# A nanobody against pyridoxine/pyridoxamine 5'-phosphate oxidase

The starting design is a 125-residue nanobody that sits with its CDR2 loop along a helix of pyridoxine/pyridoxamine 5'-phosphate oxidase from Rhodopseudomonas palustris. All structures and binding effects here come from computation, not measurement.

Target sequence: MSDPTIRPQSELTPGDFTAAENPFALFAEWLAEANKSEPNDPNAMALATVDPDGLPDVRMVLMKGYDEHGFVFYSHIASQKGRELAANPKAALLFHWKSLRRQIRIRGTVTPVTDTEADAYFATRPKQAQIGAWASKQSQPLESRFAFEQAIAKVTARHLIGDVPRPPGWSGWRITPSRIEFWHDRPFRLHDRIEFRRDTPDHPWTKTRLYP

Starting binder: QVQLQESGGGLVQPGGSLRLSCAASGFEFRFYLFSWVRQAPGEGREWVSYISPFGNITYYADSVKGRFTIARDNVKNTLYLLMDSLKSDDTAVYYCARHFFIFLPGKFKLAVMVWGQGTQVTVSS

A model of the two together, with the target as the first chain:
């Protein structure tokens, strides 16, 4: 049975989200809506990782791109999240768009992005952010605020003229999904939930309506 | 094969109207975001508008807001740009573009996967 809708059938428009056949098209539609309604950072997502002892870890990151091959974010490779992903290349992502009462849960495997892709993205960043990437020691103890300011000044002096190259330790990760769940809170606790699943990226998606 | 074919351009007087079409073939049109992008002579490409896969969300550049309307027909696999109140500054080659994700100014950048061939719009008295 097709999923029920709130609106009368005679007034339904094409594109009820539970009828979606492609999860990336649905994600793009919901992201476009979130770009209008979220007060900031509709691309903010929780990234869940697992340390070598199996203890879960989580923090917010910004999605910087996606396509049918996966969802991308950038960070220093030596950061705590980078070390965890290198050791156990599996992750979950959560988008929570409170203004729309929507969540998207993404689960899959993780691979590094290519150097070409990382270079291309790095080049789009403001110069001050590029310089900050060279000076930062992400997730490491900070010796002092003065030490950080000195590192910034040093990098700035080297790159007063010309392009700032990407630091080798600053790169990106791609989460290739095997499961994507779309959740929308509705009045009277009649939540709509659909899950797309595939065993491998080469397989077609299967869709299942889930109970709330 | 993946193909985008624009049509509907031409010569029009200031204040006039045109409807551009972009016919798509070789892929599932309804799964993708589309944009109109234009390029005036000697200028770089300027983003004009985009539309989400289901058509529920649209955005316009400030320069065309209120005058242009983007639309899509997911049954006919066709993207449209309805242009009203045309000005000489609207003279350009107009391209349709398929992309999978959106970067808005100040947040994201557009990543175009496929371009059309373009259609010329000339606004001249």
């Amino acid at each position: 049975m097709s999923d029920p809708t709130i609106r009368p059938q005679s007034e339904l428009t094409p594109g009820d989200f539970t009828a979606a056949e492609n999860p990336f098209a649905l994600f793009a539609e919901w992201l476009a809506e979130a770009n209008k309604s979220e007060p900031n950072d509709p691309n903010a997502m929780a990234l869940a990782t697992v340390d070598p002892d199996g203890l879960p870890d989580v923090r917010m990151v910004l999605m910087k791109g996606y396509d049918e091959h996966g969802f991308v974010f950038y960070s220093h490779i030596a950061s705590q999240k980078g070390r965890e992903l290198a050791a156990n290349p599996k992750a979950a992502l959560l988008f929570h768009w409170k203004s729309l009462r929507r969540q998207i849960r993404i689960r899959g495997t993780v691979t590094p992005v290519t150097d070409t892709e990382a270079d291309a993205y790095f080049a789009t960043r403001p110069k001050q952010a590029q310089i900050g990437a060279w000076a930062s020691k992400q997730s490491q103890p900070l010796e002092s605020r003065f030490a950080f300011e000195q590192a910034i000044a040093k990098v700035t002096a080297r790159h007063l003229i010309g392009d700032v190259p990407r630091p080798p330790g600053w790169s990106g990760w791609r989460i290739t999904p095997s499961r994507i769940e779309f959740w929308h809170d509705r009045p009277f606790r009649l939540h709509d939930r659909i899950e797309f699943r595939r065993d491998t990226p080469d397989h077609p998606w299967t869709k299942t309506r889930l109970y709330p | 094969q993946v193909q985008l074919q624009e049509s509907g351009g031409g010569l029009v007087q200031p204040g006039g109207s045109l409807r551009l079409s972009c016919a798509a073939s070789g892929f599932e049109f309804r799964f993708y975001l589309f944009s109109w992008v234009r390029q005036a002579p000697g200028e770089g490409r300027e983003w004009v508008s985009y539309i989400s896969p289901f058509g529920n969300i649209t955005y316009y550049a400030d320069s065309v807001k209120g005058r242009f309307t983007i639309a899509r027909d997911n049954v006919k696999n066709t993207l449209y740009l309805l242009m009203d109140s045309l000005k000489s500054d609207d003279t350009a080659v107009y391209y349709c573009a398929r992309h999978f994700f959106i970067f808005l100014p100040g947040k994201f950048k557009l990543a175009v996967m496929v371009w059309g061939q373009g259609t010329q719009v000339t606004v001249s008295s």

Numbering is sequential along each chain, without an antibody scheme. Binder S52, P53, F54 and N56 gather around target E29, while binder I57 and Y59 reach along the helix to target K36. CDR1 meets target E21, N22 and A25, and CDR3 rests against target Y66. Every swap is in the binder.

## CDR1 and CDR2 along the helix

The first mutant swaps R to Y at position 30, S to E at 52 and K to W at 107. Binder R30 forms a salt bridge with target E21, the serine hydrogen-bonds to target E29, and the lysine has no steady partner.

Predicted recognition of the target is far poorer than in the starting design. No reliable pose emerges. A glutamate beside target E29 could be repelled, though the swaps cannot be judged separately.

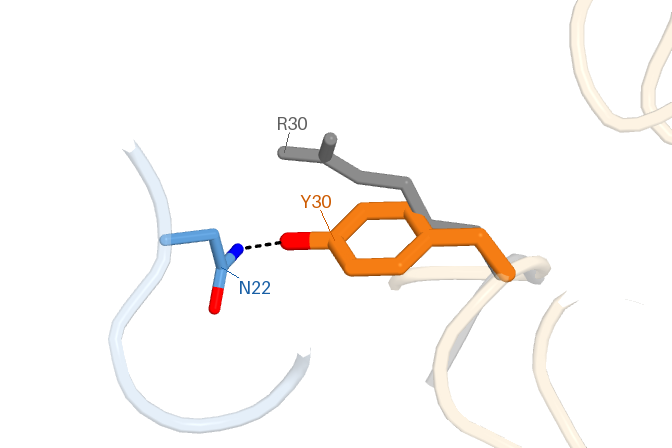
R to Y at 30 near target N22, with the old binder overlaid on the new pose, the old side chain gray, the new orange and the target blue. The close-ups each come from a single predicted structure, whose polar contacts are dashed; the discussion ignores those that don't recur across predictions.

Next come R to K at position 30, F to Y at 31 and L to E at 104. The arginine pairs with target E21, the phenylalanine lies against target N22 and A25, and the leucine makes no lasting contact.

Think of this as a probable downgrade to predicted binding. The tyrosine keeps the same partners, but the lysine only grazes target E11 and A25. The binder shifts and its Y59 leaves target K36, so losses at both ends of the helix may be responsible.

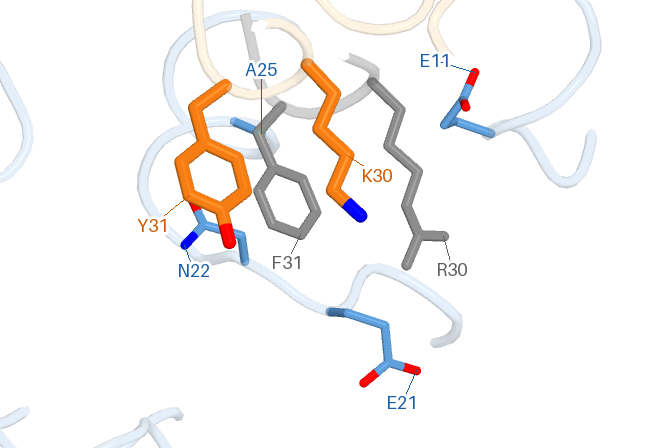
F to Y at 31 and R to K at 30, with target E11, E21, N22 and A25.

Another mutant swaps F to H at position 54, Y to D at 59 and I to W at 102. Binder F54 covers target A20, L26 and E29, the tyrosine bonds to the backbone of target K36, and the isoleucine has no regular partner.

After these swaps, computed affinity is much lower, and the binder cannot be placed with confidence. Removing aromatic packing from CDR2 is a plausible cause.

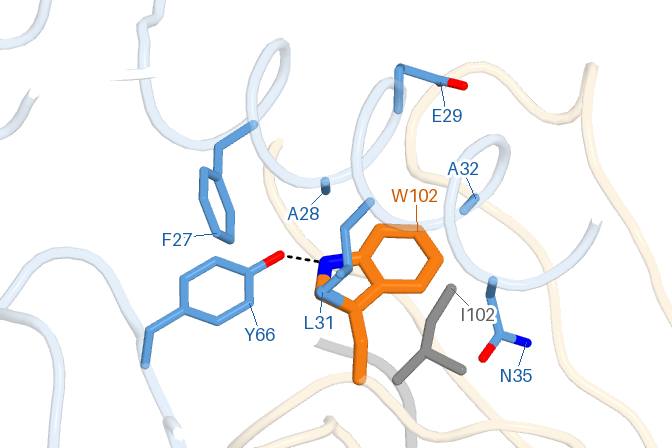
I to W at 102, with target F27, L31, N35 and Y66.

## CDR3 and the strand beside the helix

Still on the starting design, we swap F to T at position 100, F to Q at 101 and P to N at 105. Both phenylalanines lean on target Y66, and the proline has no stable contact.

The modelled hold on the target tightens, making this the best design so far. In a shifted pose, binder T100 hydrogen-bonds to the backbone of target Y66. Binder Q101 bonds to target Y66 and the backbone of A28 and A32, and touches target L31. Binder N105 bonds to the backbone of target T124 and rests on P126. This surface seems to reward directional hydrogen bonds over aromatic bulk. All three swaps carry forward.

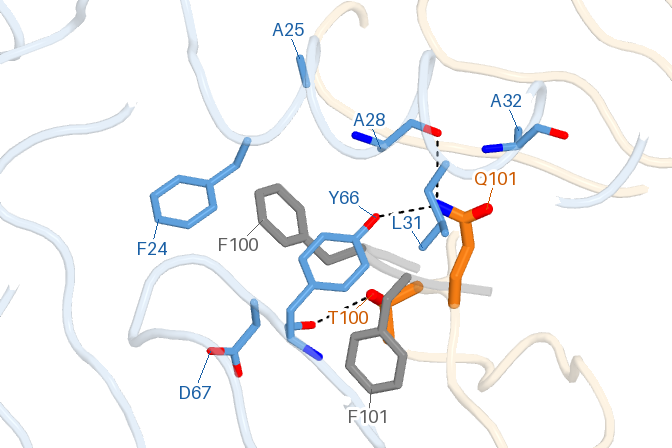
F to Q at 101 and F to T at 100, with target A28, L31, A32 and Y66.

## Around target E29

On that background come P to V at position 53, I to H at 57 and F to E at 103. The proline touches target A25, A28 and E29, and the isoleucine target A32 and E33. Binder F103 nestles among target L31, P42, N43 and M63, pairing backbones with target K64.

Binding is expected to fall sharply relative to the best design so far. No dependable pose remains, perhaps because a charge is costly in the phenylalanine's largely nonpolar niche.

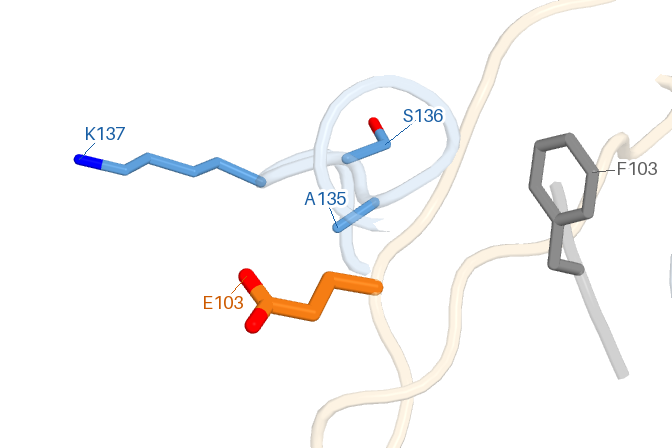
F to E at 103, with target A135, S136 and K137 and the old binder overlaid on the new pose.

The next mutant swaps P to T at position 53, F to H at 54 and G to N at 55. The proline and phenylalanine cover the helix around target A25 and E29, which the glycine just brushes at E29.

Predicted binding goes far down, and the pose is unresolved. Proline and glycine often shape turns, so the loop may lose its geometry along with its hydrophobic packing.

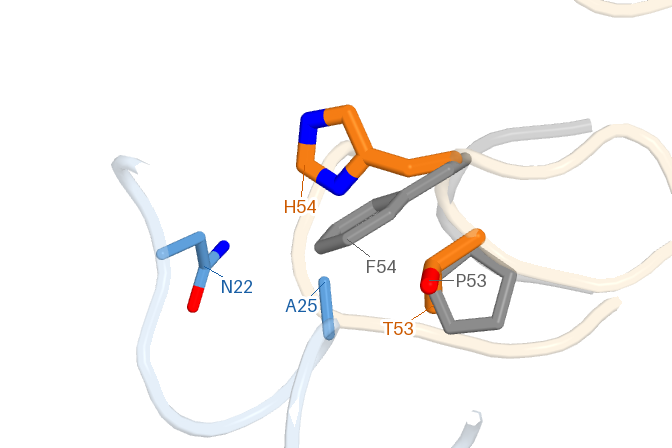
F to H at 54 and P to T at 53, with target N22 and A25 and the old binder overlaid on the new pose.

Now take S to T at position 52, N to K at 56 and I to V at 57. The serine and asparagine hydrogen-bond to target E29, and the isoleucine sits on target A32 and E33.

Predicted recognition improves, and this becomes the best design so far. Binder T52 and V57 keep their predecessors' contacts, while binder K56 retains the backbone bond and packing to target E29. Binder Q101 loses its bond to target A32 but settles against A28 and Y66, and binder F108 reaches target L31. A positive charge near the glutamate may help, although no salt bridge appears, and so may the closer CDR3 fit.

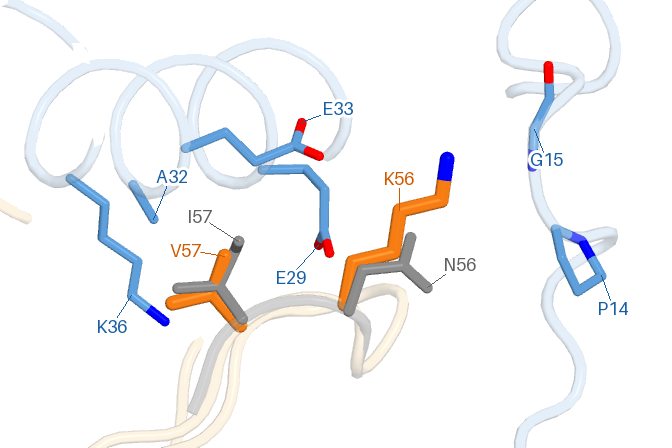
N to K at 56 and I to V at 57, with target E29, A32, E33 and K36.

From there we swap V to Y at position 57, N to M at 105 and M to K at 113. The valine contacts target A32 and E33, the asparagine holds target T124 and P126, and the methionine skims target D67.

Computed affinity is much lower afterward. Binder Y57 gains a hydrogen bond to target E33 and binder K113 a salt bridge to target D67. However, the bond to target T124 disappears, as does binder K56's backbone bond to target E29. Those losses may outweigh the additions.

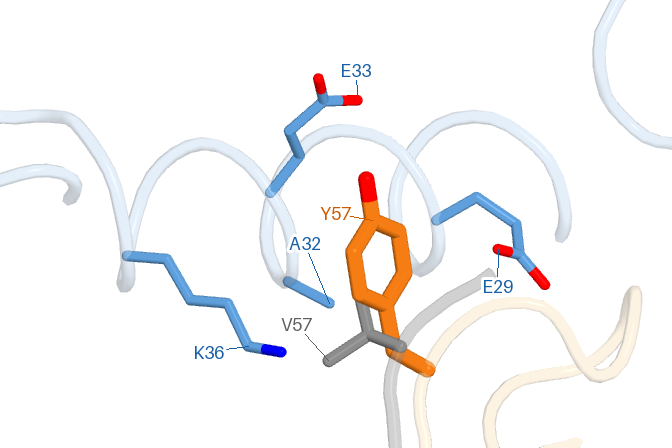
V to Y at 57, with target E29, A32, E33 and K36.

Consider Y to T at position 32, K to P at 56 and F to H at 108. The tyrosine bonds to target E68, the lysine's backbone bonds to target E29, and the phenylalanine touches target L31 and N35.

The modelled hold loosens greatly, leaving no trustworthy pose. Proline lacks a backbone NH, so it could break the bond to target E29, though the other swaps may also contribute.

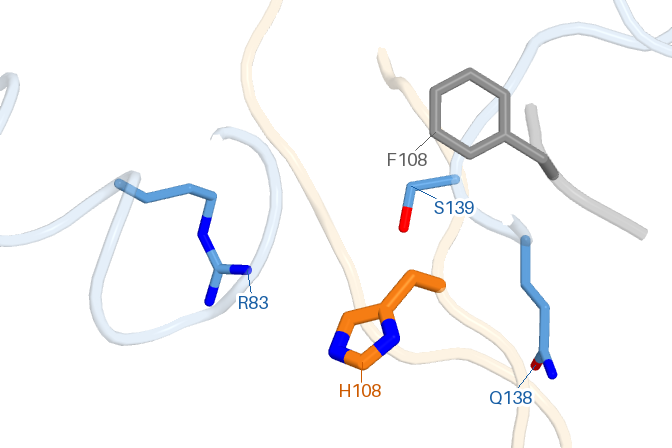
F to H at 108, with target R83, Q138 and S139 and the old binder overlaid on the new pose.

## Both flanks of the helix

This mutant swaps F to D at position 31, Q to M at 101 and F to L at 108. Binder F31 lies on target N22 and A25, the glutamine bridges target A28 and Y66, and binder F108 meets target L31 and N35.

Binding is expected to decrease. The aspartate hydrogen-bonds to target N22, the leucine keeps only target N35, and binder R30 loses its salt bridge. The methionine fits against target A28, L31 and A32 without the glutamine's hydrogen bonds, a likely cost.

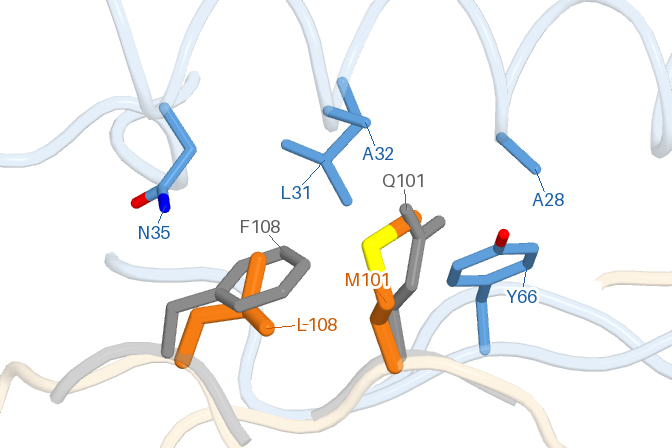
Q to M at 101 and F to L at 108, with target A28, L31, A32, N35 and Y66.

Next are R to K at position 30, F to L at 54 and T to E at 58. The arginine pairs with target E21, the phenylalanine spans target L12, A20, A25, L26 and E29, and the threonine has no steady partner.

Predicted binding goes down. The pose shifts, the lysine preserves the salt bridge and the glutamate stays unengaged. Binder L54 reaches only target E29, suggesting that leucine is too small to replace the ring.

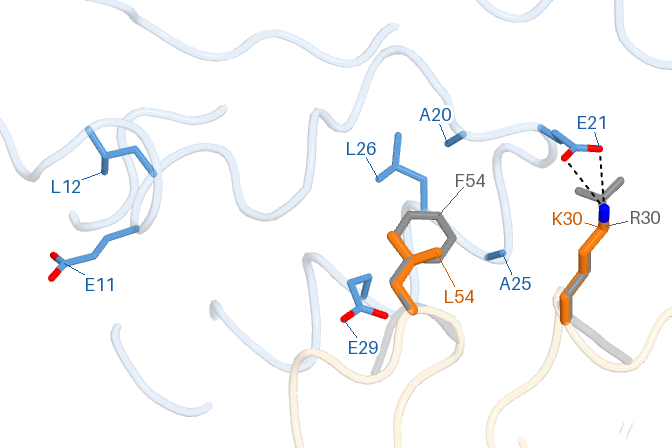
F to L at 54 and R to K at 30, with target A20, E21, A25, L26 and E29.

Another mutant combines Q to P at position 101, L to E at 104 and M to S at 113. The glutamine bonds to target A28 and Y66, the leucine rests on target Y121 and T124, and the methionine grazes target D67.

Modelled recognition is far poorer. The proline touches target L31 and Y66 without hydrogen bonds, the glutamate keeps only target T124, and the serine has no lasting contact. The binder shifts and its T100 loses its bond to target Y66, so proline may be distorting CDR3.

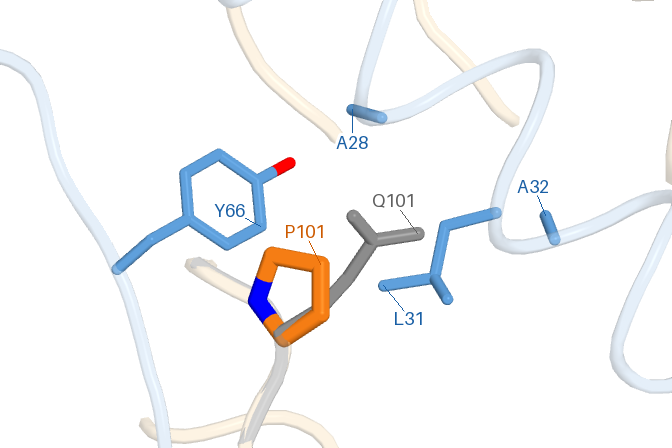
Q to P at 101, with target A28, L31, A32 and Y66.

We then combine F to D at position 31, F to L at 108 and M to S at 113. Binder F31 contacts target N22 and A25, binder F108 contacts target L31 and N35, and the methionine brushes target D67.

Think of this as roughly neutral for predicted binding, and it is not carried forward. The aspartate again bonds to target N22 and the leucine touches target N35. In a shifted pose, binder R30 loses its salt bridge while binder K56 gains one with target D16. The same swaps at 31 and 108 fare worse alongside methionine at 101, which points toward the glutamine's importance.

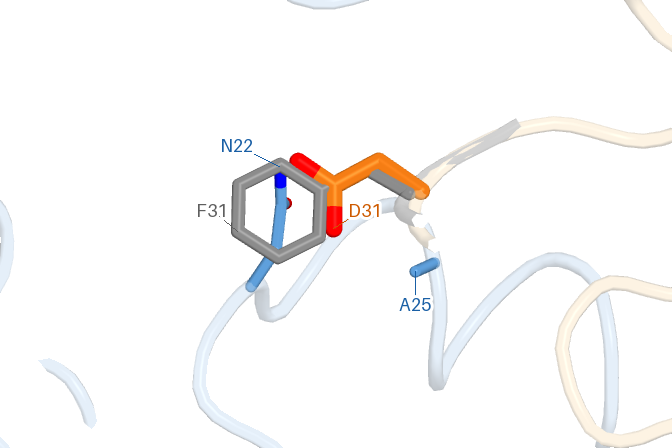
F to D at 31, with target N22 and A25.

Now come L to Y at position 33, F to L at 54 and K to M at 56. The leucine sits on target A28, the phenylalanine covers the patch around target L26, and the lysine lies against target E29.

After these swaps, predicted affinity is far lower, with no convincing pose. Crowding at target A28, reduced packing and loss of a favorable charge are all possible causes.

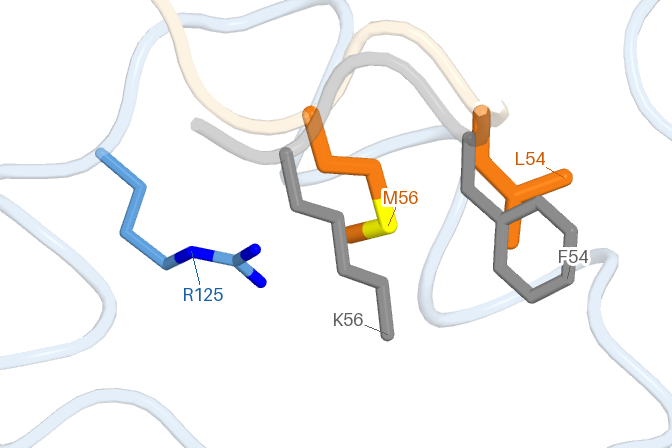
F to L at 54 and K to M at 56, with target R125 and the old binder overlaid on the new pose.

## The rim near target T124

The next mutant swaps F to D at position 31, L to E at 104 and F to M at 108. The old residues touch, respectively, target N22 and A25, Y121 and T124, and L31 and N35.

The computed hold tightens slightly, giving a new best design so far. Binder D31 bonds to target N22, the glutamate touches target T124 and the methionine target N35. Some packing and binder R30's salt bridge are lost, so the contacts do not readily explain the gain.

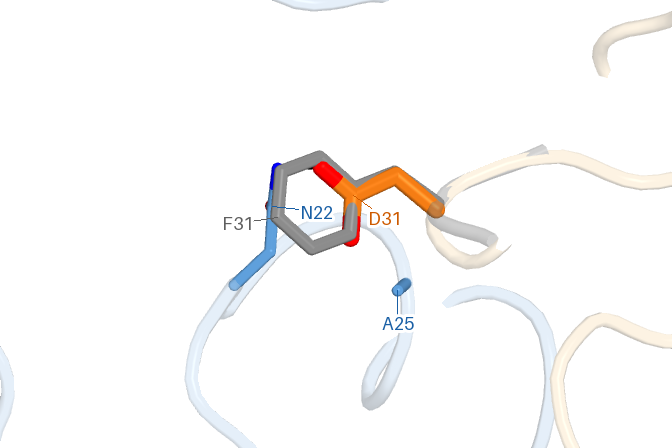
F to D at 31, with target N22 and A25.

On this design we swap G to L at position 55, Q to W at 101 and N to M at 105. The glycine skims target E29, the glutamine bonds to target A28 and Y66, and the asparagine bonds to target T124.

Binding is expected to decrease steeply, and no pose is reliable. Tryptophan may be too bulky between helix and strand, and methionine cannot reproduce the asparagine's hydrogen bond.

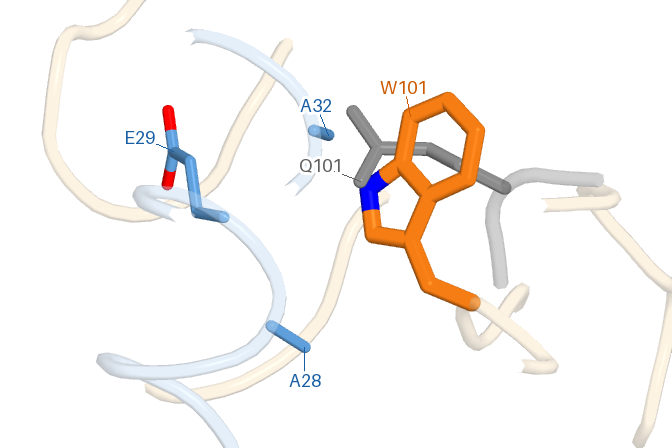
Q to W at 101, with target A28, E29 and A32 and the old binder overlaid on the new pose.

## The whole interface

The best design overall carries D31, T52, K56, V57, T100, Q101, E104, N105 and M108. Its modelled interface is confident, and its predicted binding is far better than the start's.

Final binder: QVQLQESGGGLVQPGGSLRLSCAASGFEFRDYLFSWVRQAPGEGREWVSYITPFGKVTYYADSVKGRFTIARDNVKNTLYLLMDSLKSDDTAVYYCARHTQIFENGKMKLAVMVWGQGTQVTVSS

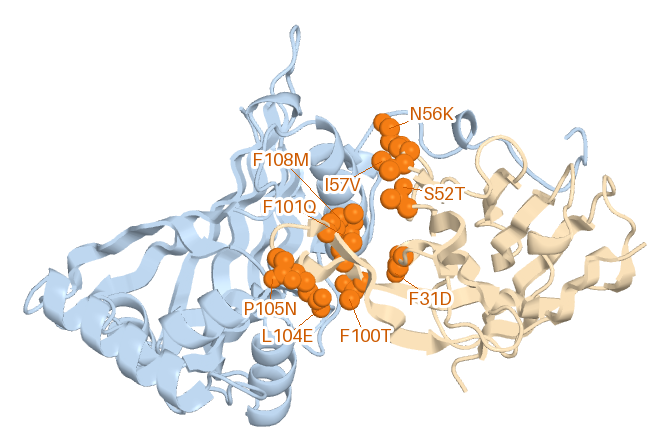
The final complex, with the target pale blue, the binder pale orange and side chains that differ from the start as orange spheres.

The predictions favor a CDR2 that wraps target E29, with a small hydroxyl side chain at 52, proline at 53, phenylalanine at 54, glycine at 55, an available backbone NH at 56 and a compact hydrophobic residue at 57. In CDR3 they favor threonine at 100 and glutamine at 101 for hydrogen bonds around target Y66 and A28, phenylalanine at 103 for the niche by target M63, and asparagine at 105 for the backbone of target T124. Binder positions 31, 104 and 108 look more forgiving, and the salt bridge to target E21 appears dispensable.

Because the swaps come in groups, each preference is an inference. With that caution, the predictions argue against acid at binder 52 or 103, proline at 56 or 101, a smaller side chain at 54, and trading the amides at 101 and 105 for hydrophobic bulk.